Our target is Tim44, a preprotein translocase subunit from Sphingomonadales, or possibly a single domain of it. The site of interest is a largely helical surface bordered by loops and strands.

Here is the target's sequence: MEQPDPSGQNRQPVNPRGTEGSQLAPRPRELAQAEPNTFDNSAEAGVRAIIAADRRFDVAQFLAGSKAAYTMILEAFWRGDKDELRQLCDEDVFAGFDSAIDARVAAGETITARVIRIEEARIVAASIEGKTSRITVRFLADIASVTRDADGNVIAGTLDDAVETRDLWTFRRDITAPDPD

And here is the 74-residue minibinder we start from: MPIELEELKEGEEISLDELPEEERRKVERIIVMLYLNGYDDGRLGDYVALRHKGEIYVARYDDEKGEIVYVRKR

In silico complex, binder last:
């Protein structure tokens, strides 16, 4: 079970911001790049237990997917795309994003943001219970964002500088889980 | 003219950018879930198999481009 507060109200940096300016292409997503420091020593036993129980688990492959998911979920959140978030997130996590999006819309605010790069993705905790594993990843990412009010005035942020952001996300895997089909 | 997954012919390779945005997001989401769950197709390097609407598709990650390339319906 994912541990962040589903309301998620202020899990993002306090002043996320977006500019409607030039859409900069995201940096190439590092979906399959090798990860030299993939997990903390404190997570080693949990990771080894998952490897022993699940022949499909590959740490580097999982981390590549987690970085792609991080970007995908944040971009959906910034767009207010509840349908995509519902498909990517467990119900409790989705409820938090749903509520935060509603609050932003009620305030008449918009966010323009980009994940500039993910500098680090490390496993900091891992466990397996029955056929379900839970893996917590710490992300260190550079995010540029601008928030505008209903009149289009910038009320927070800038796209000129990325802000270093640290996030902890817990992923759930079922050992026998297939594609969403 | 956008290309939908259901219109792809056997053996045809395309960039995900050629798909309509909704279909591209669906394919990318499926690929991410396969990476997260460790589906058994990764043993050939970057190739993964996708199941979408009852069809099986093959995709790979292109390290030089830094993107996922949809390869083929099987």
């Amino acid at each position: 079970m994912e541990q962040p507060d589903p309301s998620g109200q202020n899990r993002q940096p306090v002043n996320p911001r977006g500019t409607e300016g030039s859409q900069l292409a995201p940096r190439p997503r590092e979906l399959a790049q090798a990860e030299p420091n993939t997990f903390d020593n404190s997570a080693e036993a949990g990771v080894r237990a998952i490897i022993a129980a699940d022949r499909r688990f590959d740490v580097a492959q999982f981390l590549a997917g987690s970085k792609a998911a991080y970007t995908m979920i944040l971009e959906a959140f910034w767009r207010g795309d509840k349908d995509e978030l519902r498909q990517l997130c467990d119900e409790d996590v989705f409820a938090g994003f749903d509520s935060a999006i509603d609050a932003r819309v009620a305030a008449g605010e918009t966010i323009t943001a980009r994940v500039i790069r993910i500098e680090e993705a490390r496993i900091v905790a891992a466990s397996i219970e029955g056929k379900t594993s839970r893996i917590t990843v710490r992300f260190l990412a550079d995010i540029a964002s601008v928030t505008r009010d209903a009149d289009g005035n910038v009320i927070a942020g800038t796209l000129d500088d990325a802000v270093e952001t640290r996030d902890l996300w817990t992923f759930r895997r079922d050992i026998t889980a297939p594609d969403p089909d | 003219m956008p290309i939908e997954l259901e219109e792809l012919k056997e053996g045809e390779e395309i960039s995900l950018d050629e798909l309509p945005e909704e279909e591209r997001r669906k394919v990318e989401r499926i690929i991410v879930m396969l990476y997260l769950n460790g589906y058994d197709d990764g043993r050939l390097g970057d190739y993964v198999a996708l199941r979408h609407k009852g069809e099986i598709y093959v995709a790979r990650y292109d390290d030089e481009k830094g993107e996922i390339v949809y390869v083929r319906k099987r």

Every structure and effect that follows is a model's prediction, untested by experiment. Each mutant is made from the best binder so far, which we'll call the working design.

We begin with Tyr39Arg, in a binder loop, and the predicted binding verdict is unfavorable. An aromatic ring gives way to a flexible, positive side chain. Neither version can be placed reliably on the target, so there are no contacts to explain the drop, and we keep the starting design.

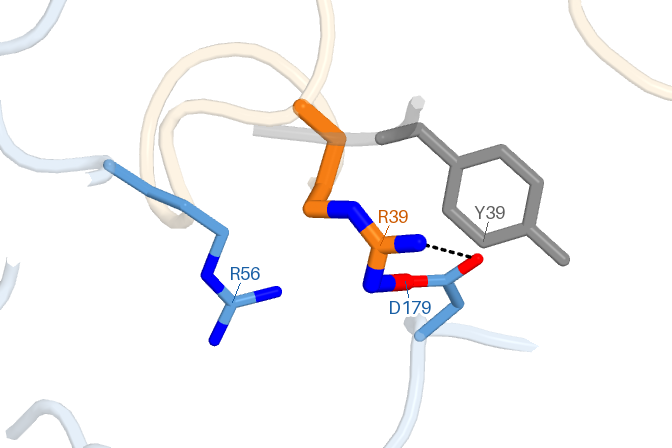
Tyr39Arg near target Arg56 and Asp179, with the old binder laid onto the new pose, the old side chain gray, the new orange and the target's residues blue. Only one of the repeated predictions is pictured each time, with dashes for its possible hydrogen bonds; some don't hold up in repeat predictions, and the text doesn't count them.

Versus the working design, the mutant with Val32Ser, Leu34Asp and Tyr61Leu is probably the weaker binder. Two hydrophobic residues in the binder's second helix turn polar, and its third strand loses a ring. Still lacking a dependable pose, we can't apportion the blame, and we drop all three.

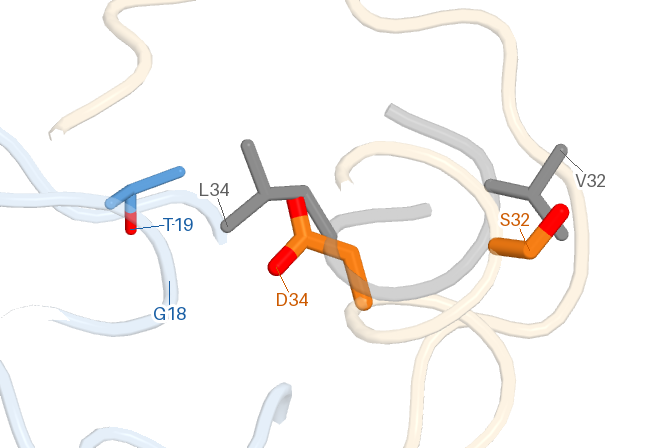
Val32Ser and Leu34Asp near target Gly18 and Thr19, with the old binder laid onto the new pose.

For the mutant with Val32Ile, Tyr35Met and Asp41Tyr, the interface is predicted to bind better. A definite pose now emerges. On the binder's second helix, Ile32 rests against target Ala68, Ala69 and Met72, while Met35 covers target Gln61, Ala64 and Gly65. Alanine and glycine leave a shallow surface that these nonpolar side chains plausibly fit well. Binder Tyr41, in the first strand, makes no lasting contact. No single mutation can claim the gain, and all three enter the working design.

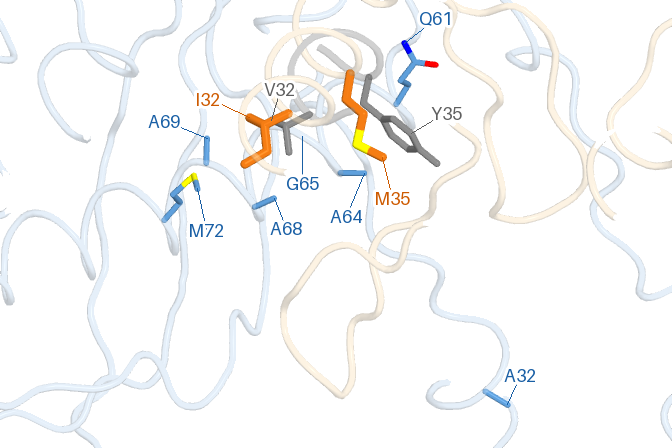
Val32Ile and Tyr35Met with target Gln61, Ala64, Gly65, Ala68, Ala69 and Met72.

Looking at Leu36Pro, the computed verdict is strongly unfavorable. The leucine, also on the second helix, nestles among target Phe62, Gly65, Ser66 and Phe171, and its backbone hydrogen-bonds to target Arg173. With proline the pose becomes uncertain, probably because it both removes that packing and disrupts the helix. Leucine stays.

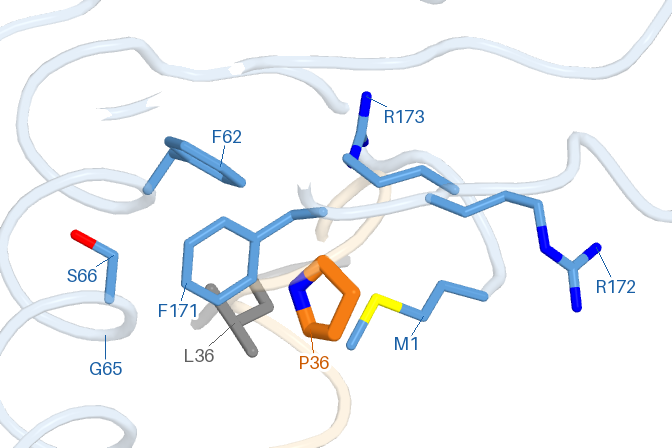
Leu36Pro laid onto the earlier pose, near target Phe62, Gly65, Ser66, Phe171 and Arg173.

Against the working design, Gly45Leu is predicted to be a much weaker binder. This loop glycine has no steady partner on the target, yet replacing it costs us the defined pose. Perhaps the loop needs a backbone shape that glycine adopts easily, though the contacts can't tell us. We keep glycine.

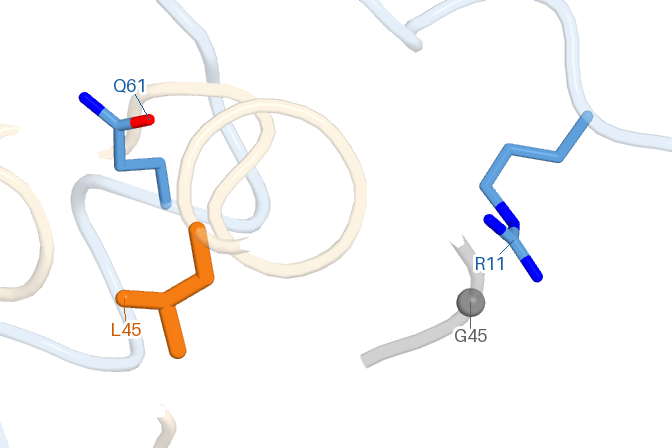
Gly45Leu laid onto the earlier pose, near target Arg11 and Gln61.

With Glu28Lys, Arg29Leu and Val48Ala together, the modelled interface binds worse. On the binder's second helix, position 28 touches target Met72 either way. Leu29 still lies against target Gln87 and Leu88 and adds Met72, but cannot make arginine's hydrogen bond to Gln87. Position 48, in the second strand, only grazes target Gln61 before and after. The pose shifts, adding some packing elsewhere but breaking the salt bridge from binder Arg43 to target Asp58. The lost polar contacts may outweigh the gains, and we set this mutant aside.

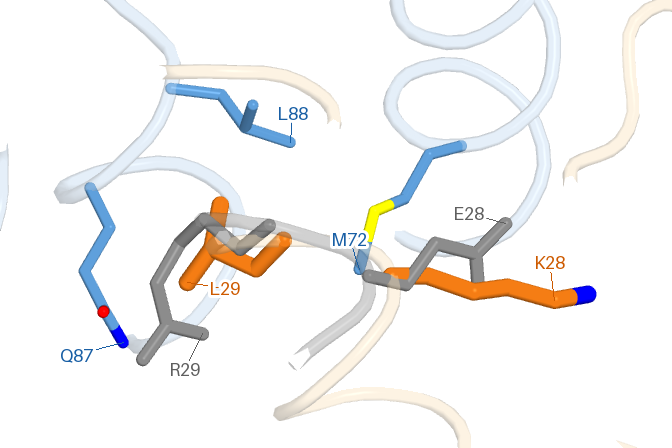
Arg29Leu and Glu28Lys with target Met72, Gln87 and Leu88.

For Met35Leu, the predicted verdict is neutral. In a shifted pose, leucine keeps methionine's contacts with target Gln61 and Gly65 but loses Ala64. A similarly sized hydrophobic side chain seems to serve about as well, so the working design keeps methionine.

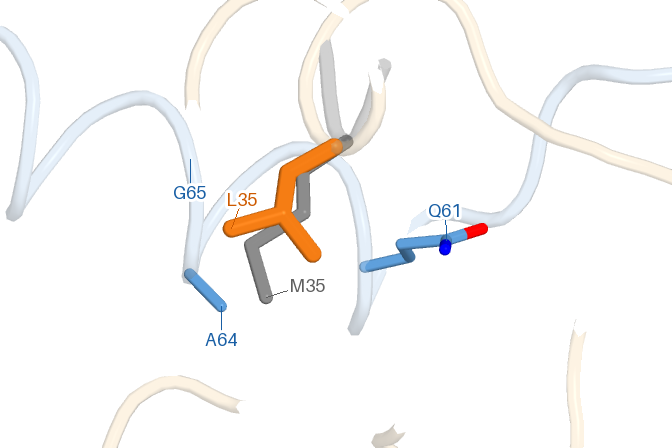
Met35Leu with target Gln61, Ala64 and Gly65.

Versus the working design, Leu34Phe is expected to be the weaker binder. This second-helix leucine makes no persistent target contact, and with phenylalanine the binder has no trustworthy placement. The contacts leave that unexplained, and we stay with leucine.

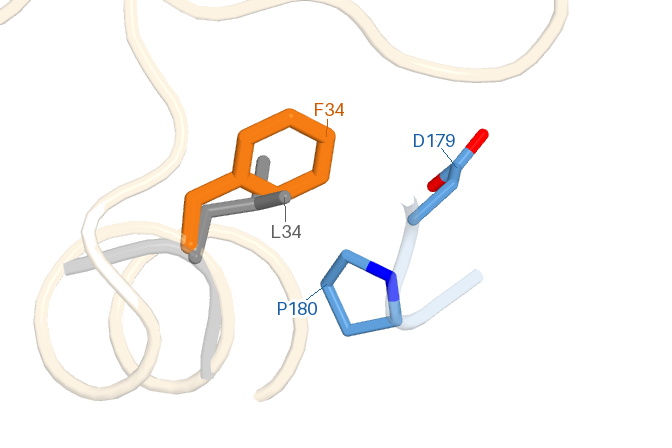
Leu34Phe near target Asp179 and Pro180.

For the mutant with Glu28Lys, Leu34Tyr and Tyr39Asp, the computed interface binds about the same. Lys28 keeps target Met72 and adds a salt bridge to target Glu75. Asp39 pairs with target Arg56, where tyrosine simply packed, and Tyr34 finds no steady partner. As the pose shifts, other packing appears, but binder Arg43 loses its bridge to target Asp58, and binder Tyr61 leaves target Lys67 and Ala68. Gains and losses may cancel, and the working design is unchanged.

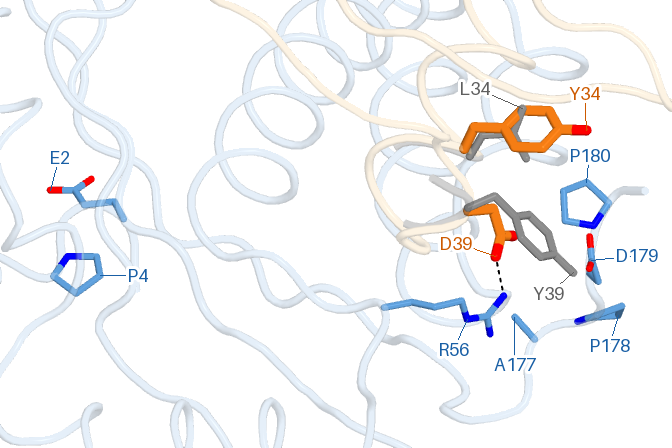
Tyr39Asp and Leu34Tyr near target Arg56 and Ala177 through Pro180.

Looking at Ile32Glu, the predicted verdict is heavily unfavorable. Isoleucine sits on target Ala68, Ala69 and Met72, and glutamate leaves no convincing pose. That nonpolar patch likely offers nothing to compensate a charge for losing its surrounding water. Isoleucine stays.

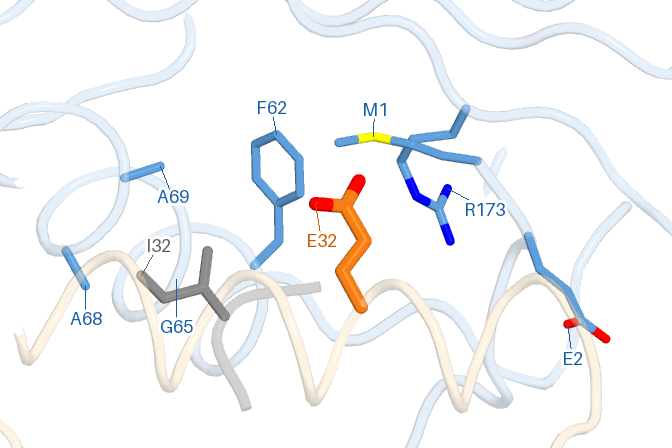
Ile32Glu laid onto the earlier pose, near target Phe62, Gly65, Ala68 and Ala69.

Compared with the working design, Leu34Tyr on its own is predicted to be the stronger binder. Where leucine had no stable contact, tyrosine meets target Pro180, and the shifted pose brings binder Arg29 against target Met72. Aromatic rings often pack well on proline, but phenylalanine fared worse here, so the hydroxyl may matter, perhaps by suiting a partly exposed position. We carry Tyr34 forward.

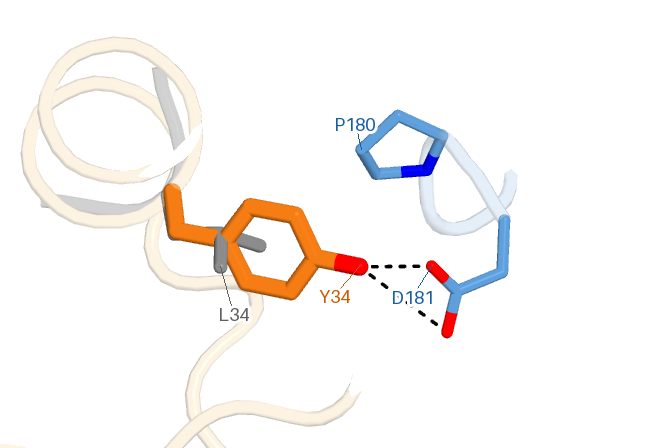
Leu34Tyr with target Pro180 and Asp181.

For Asp40Tyr, the modelled interface binds far better. The aspartate, in a binder loop, only brushes target Gln61. Tyrosine lies against that glutamine and hydrogen-bonds to target Asp58, while binder Arg43 also gains contact with Gln61. The likely benefit is longer reach and a hydrogen-bond donor, in place of a negative charge near an acidic residue. This becomes the working design.

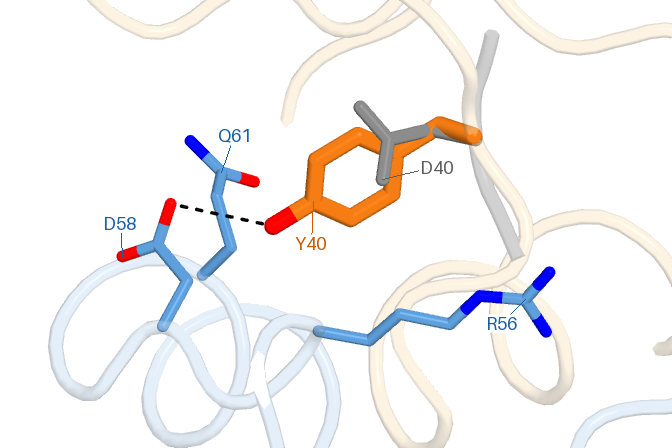
Asp40Tyr with target Arg56, Asp58 and Gln61.

Turning to Val71His, the computed verdict is unfavorable. Neither residue, in the binder's fourth strand, holds a contact with the target, so the interface offers no explanation. Valine may simply suit a strand better, and we keep it.

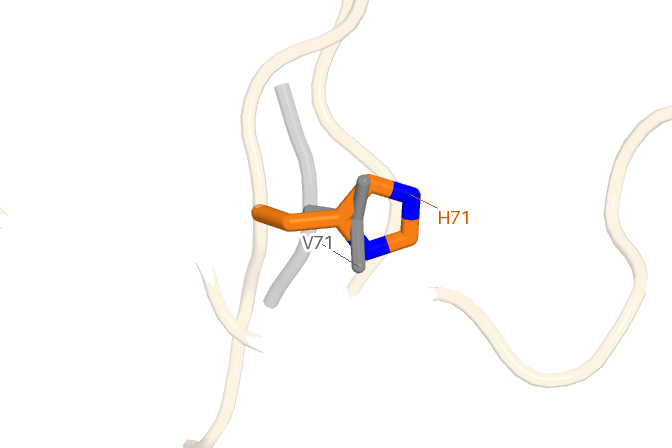
Val71His, with no target residue close enough to be drawn.

Versus the working design, the mutant with Gly11Leu, Glu28Lys and Gly66Asn is expected to bind more strongly. In the binder's fourth strand, Asn66 hydrogen-bonds to the backbone of target Val115, where glycine had no regular partner. Binder position 28 stays on target Met72, and loop position 11 engages nothing steadily before or after. The pose shifts, so that binder Tyr40 meets target Arg27 and binder Asn37 loses a backbone hydrogen bond to target Arg173. The asparagine's new bond is a tempting explanation, but no mutant isolates it. All three mutations go forward.

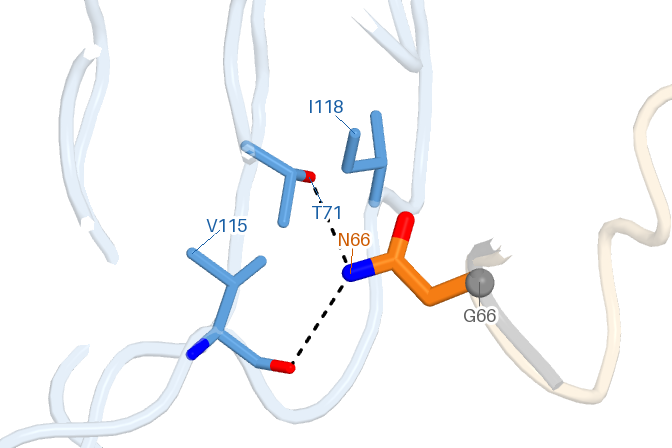
Gly66Asn near target Thr71, Val115 and Ile118, with the old binder laid onto the new pose.

With Tyr47Trp, the interface is predicted to bind much as before. The larger ring, in the binder's second strand, loses tyrosine's contact with target Val14. The shifted pose restores the bond from binder Asn37 to target Arg173, but separates binder Tyr39 and Tyr40 from target Asp179 and Arg27, respectively. It looks like an even trade, and tyrosine stays.

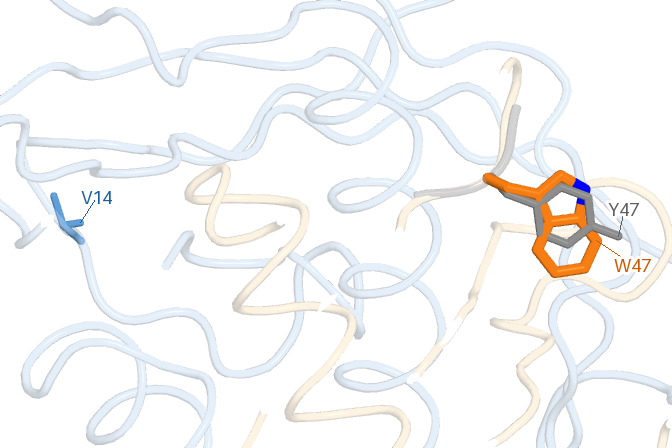
Tyr47Trp with target Val14.

Looking at Arg25Glu, the predicted verdict is unfavorable. This second-helix arginine leans on target Met72 and Arg79, despite sharing the latter's charge. Glutamate gives up that packing and lands near another like charge, target Glu84. The pose shifts, and although binder Asn37 regains its backbone bond, binder Arg29 loses both target Met72 and its salt bridge to Glu84. Reversing the charge seems to swap one repulsion for another at the cost of contacts, so we keep arginine.

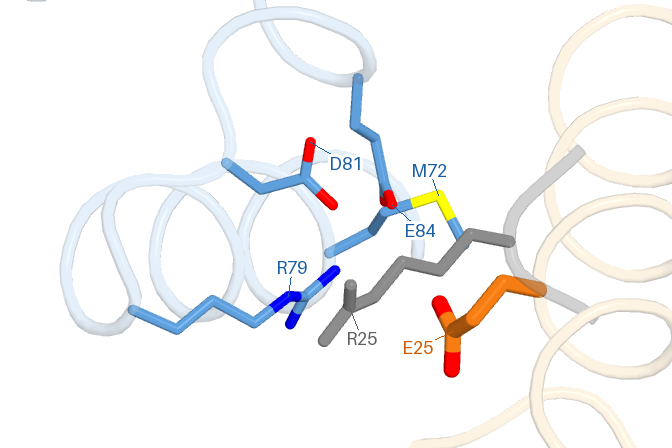
Arg25Glu with target Met72, Arg79, Asp81 and Glu84.

Against the working design, Met35Arg is computed to be a far weaker binder. Methionine lies over target Ala64 and Gly65, and with arginine there is no reliable pose. Since leucine was tolerated, the likely problem is a long, charged side chain on a close-fitting nonpolar surface. Methionine stays.

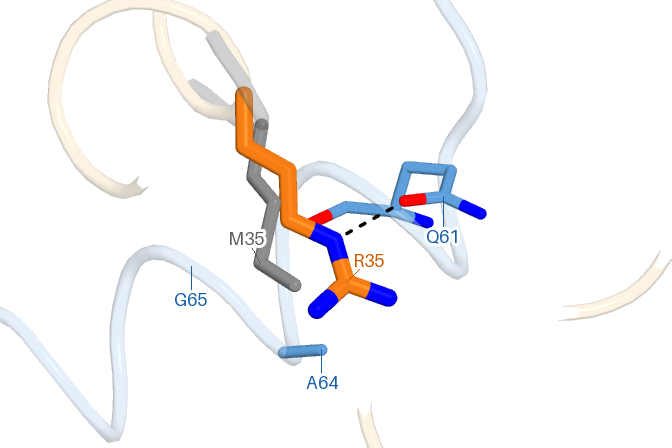
Met35Arg near target Gln61, Ala64 and Gly65.

The best design overall therefore carries Gly11Leu, Glu28Lys, Val32Ile, Leu34Tyr, Tyr35Met, Asp40Tyr, Asp41Tyr and Gly66Asn. It is predicted to bind far better than the start, with a confidently modelled interface.

Here is its sequence: MPIELEELKELEEISLDELPEEERRKVKRIIIMYMLNGYYYGRLGDYVALRHKGEIYVARYDDEKNEIVYVRKR

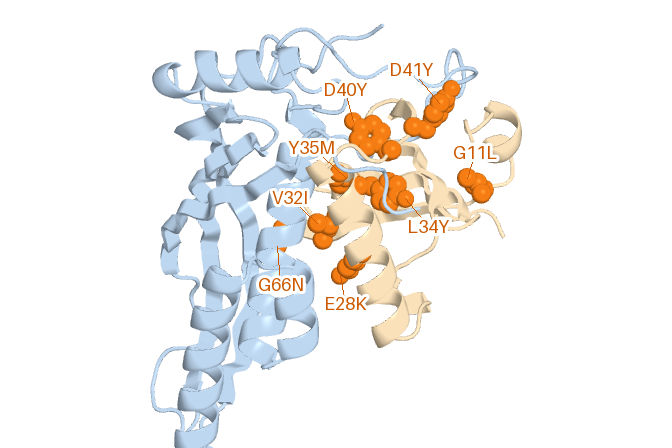
The whole final complex, with the target pale blue, the binder pale orange and the side chains that differ from the start as orange spheres.

So what does this target want from a binder? The predictions favor a helix with a nonpolar face: isoleucine at 32 on target Ala68, Ala69 and Met72, methionine or leucine at 35 over target Gly65, and leucine at 36 against target Phe62 and Phe171.

Around that core, they favor side chains that combine packing with polarity. Tyrosine at 34 reaches target Pro180, and tyrosine at 40 engages target Asp58 and Gln61. Arginines at 25 and 29 lie along target Met72, with the second also bonding to target Glu84 and Gln87. Binder Arg43 pairs with target Asp58, and binder Asn66 reaches the backbone of target Val115, though neither contribution is tested alone.

The predictions argue against charge at binder positions 32 and 35, proline at 36, phenylalanine at 34 and glutamate at 25. They also favor keeping binder Gly45 and Val71, which seem to matter even without a steady hold on the target.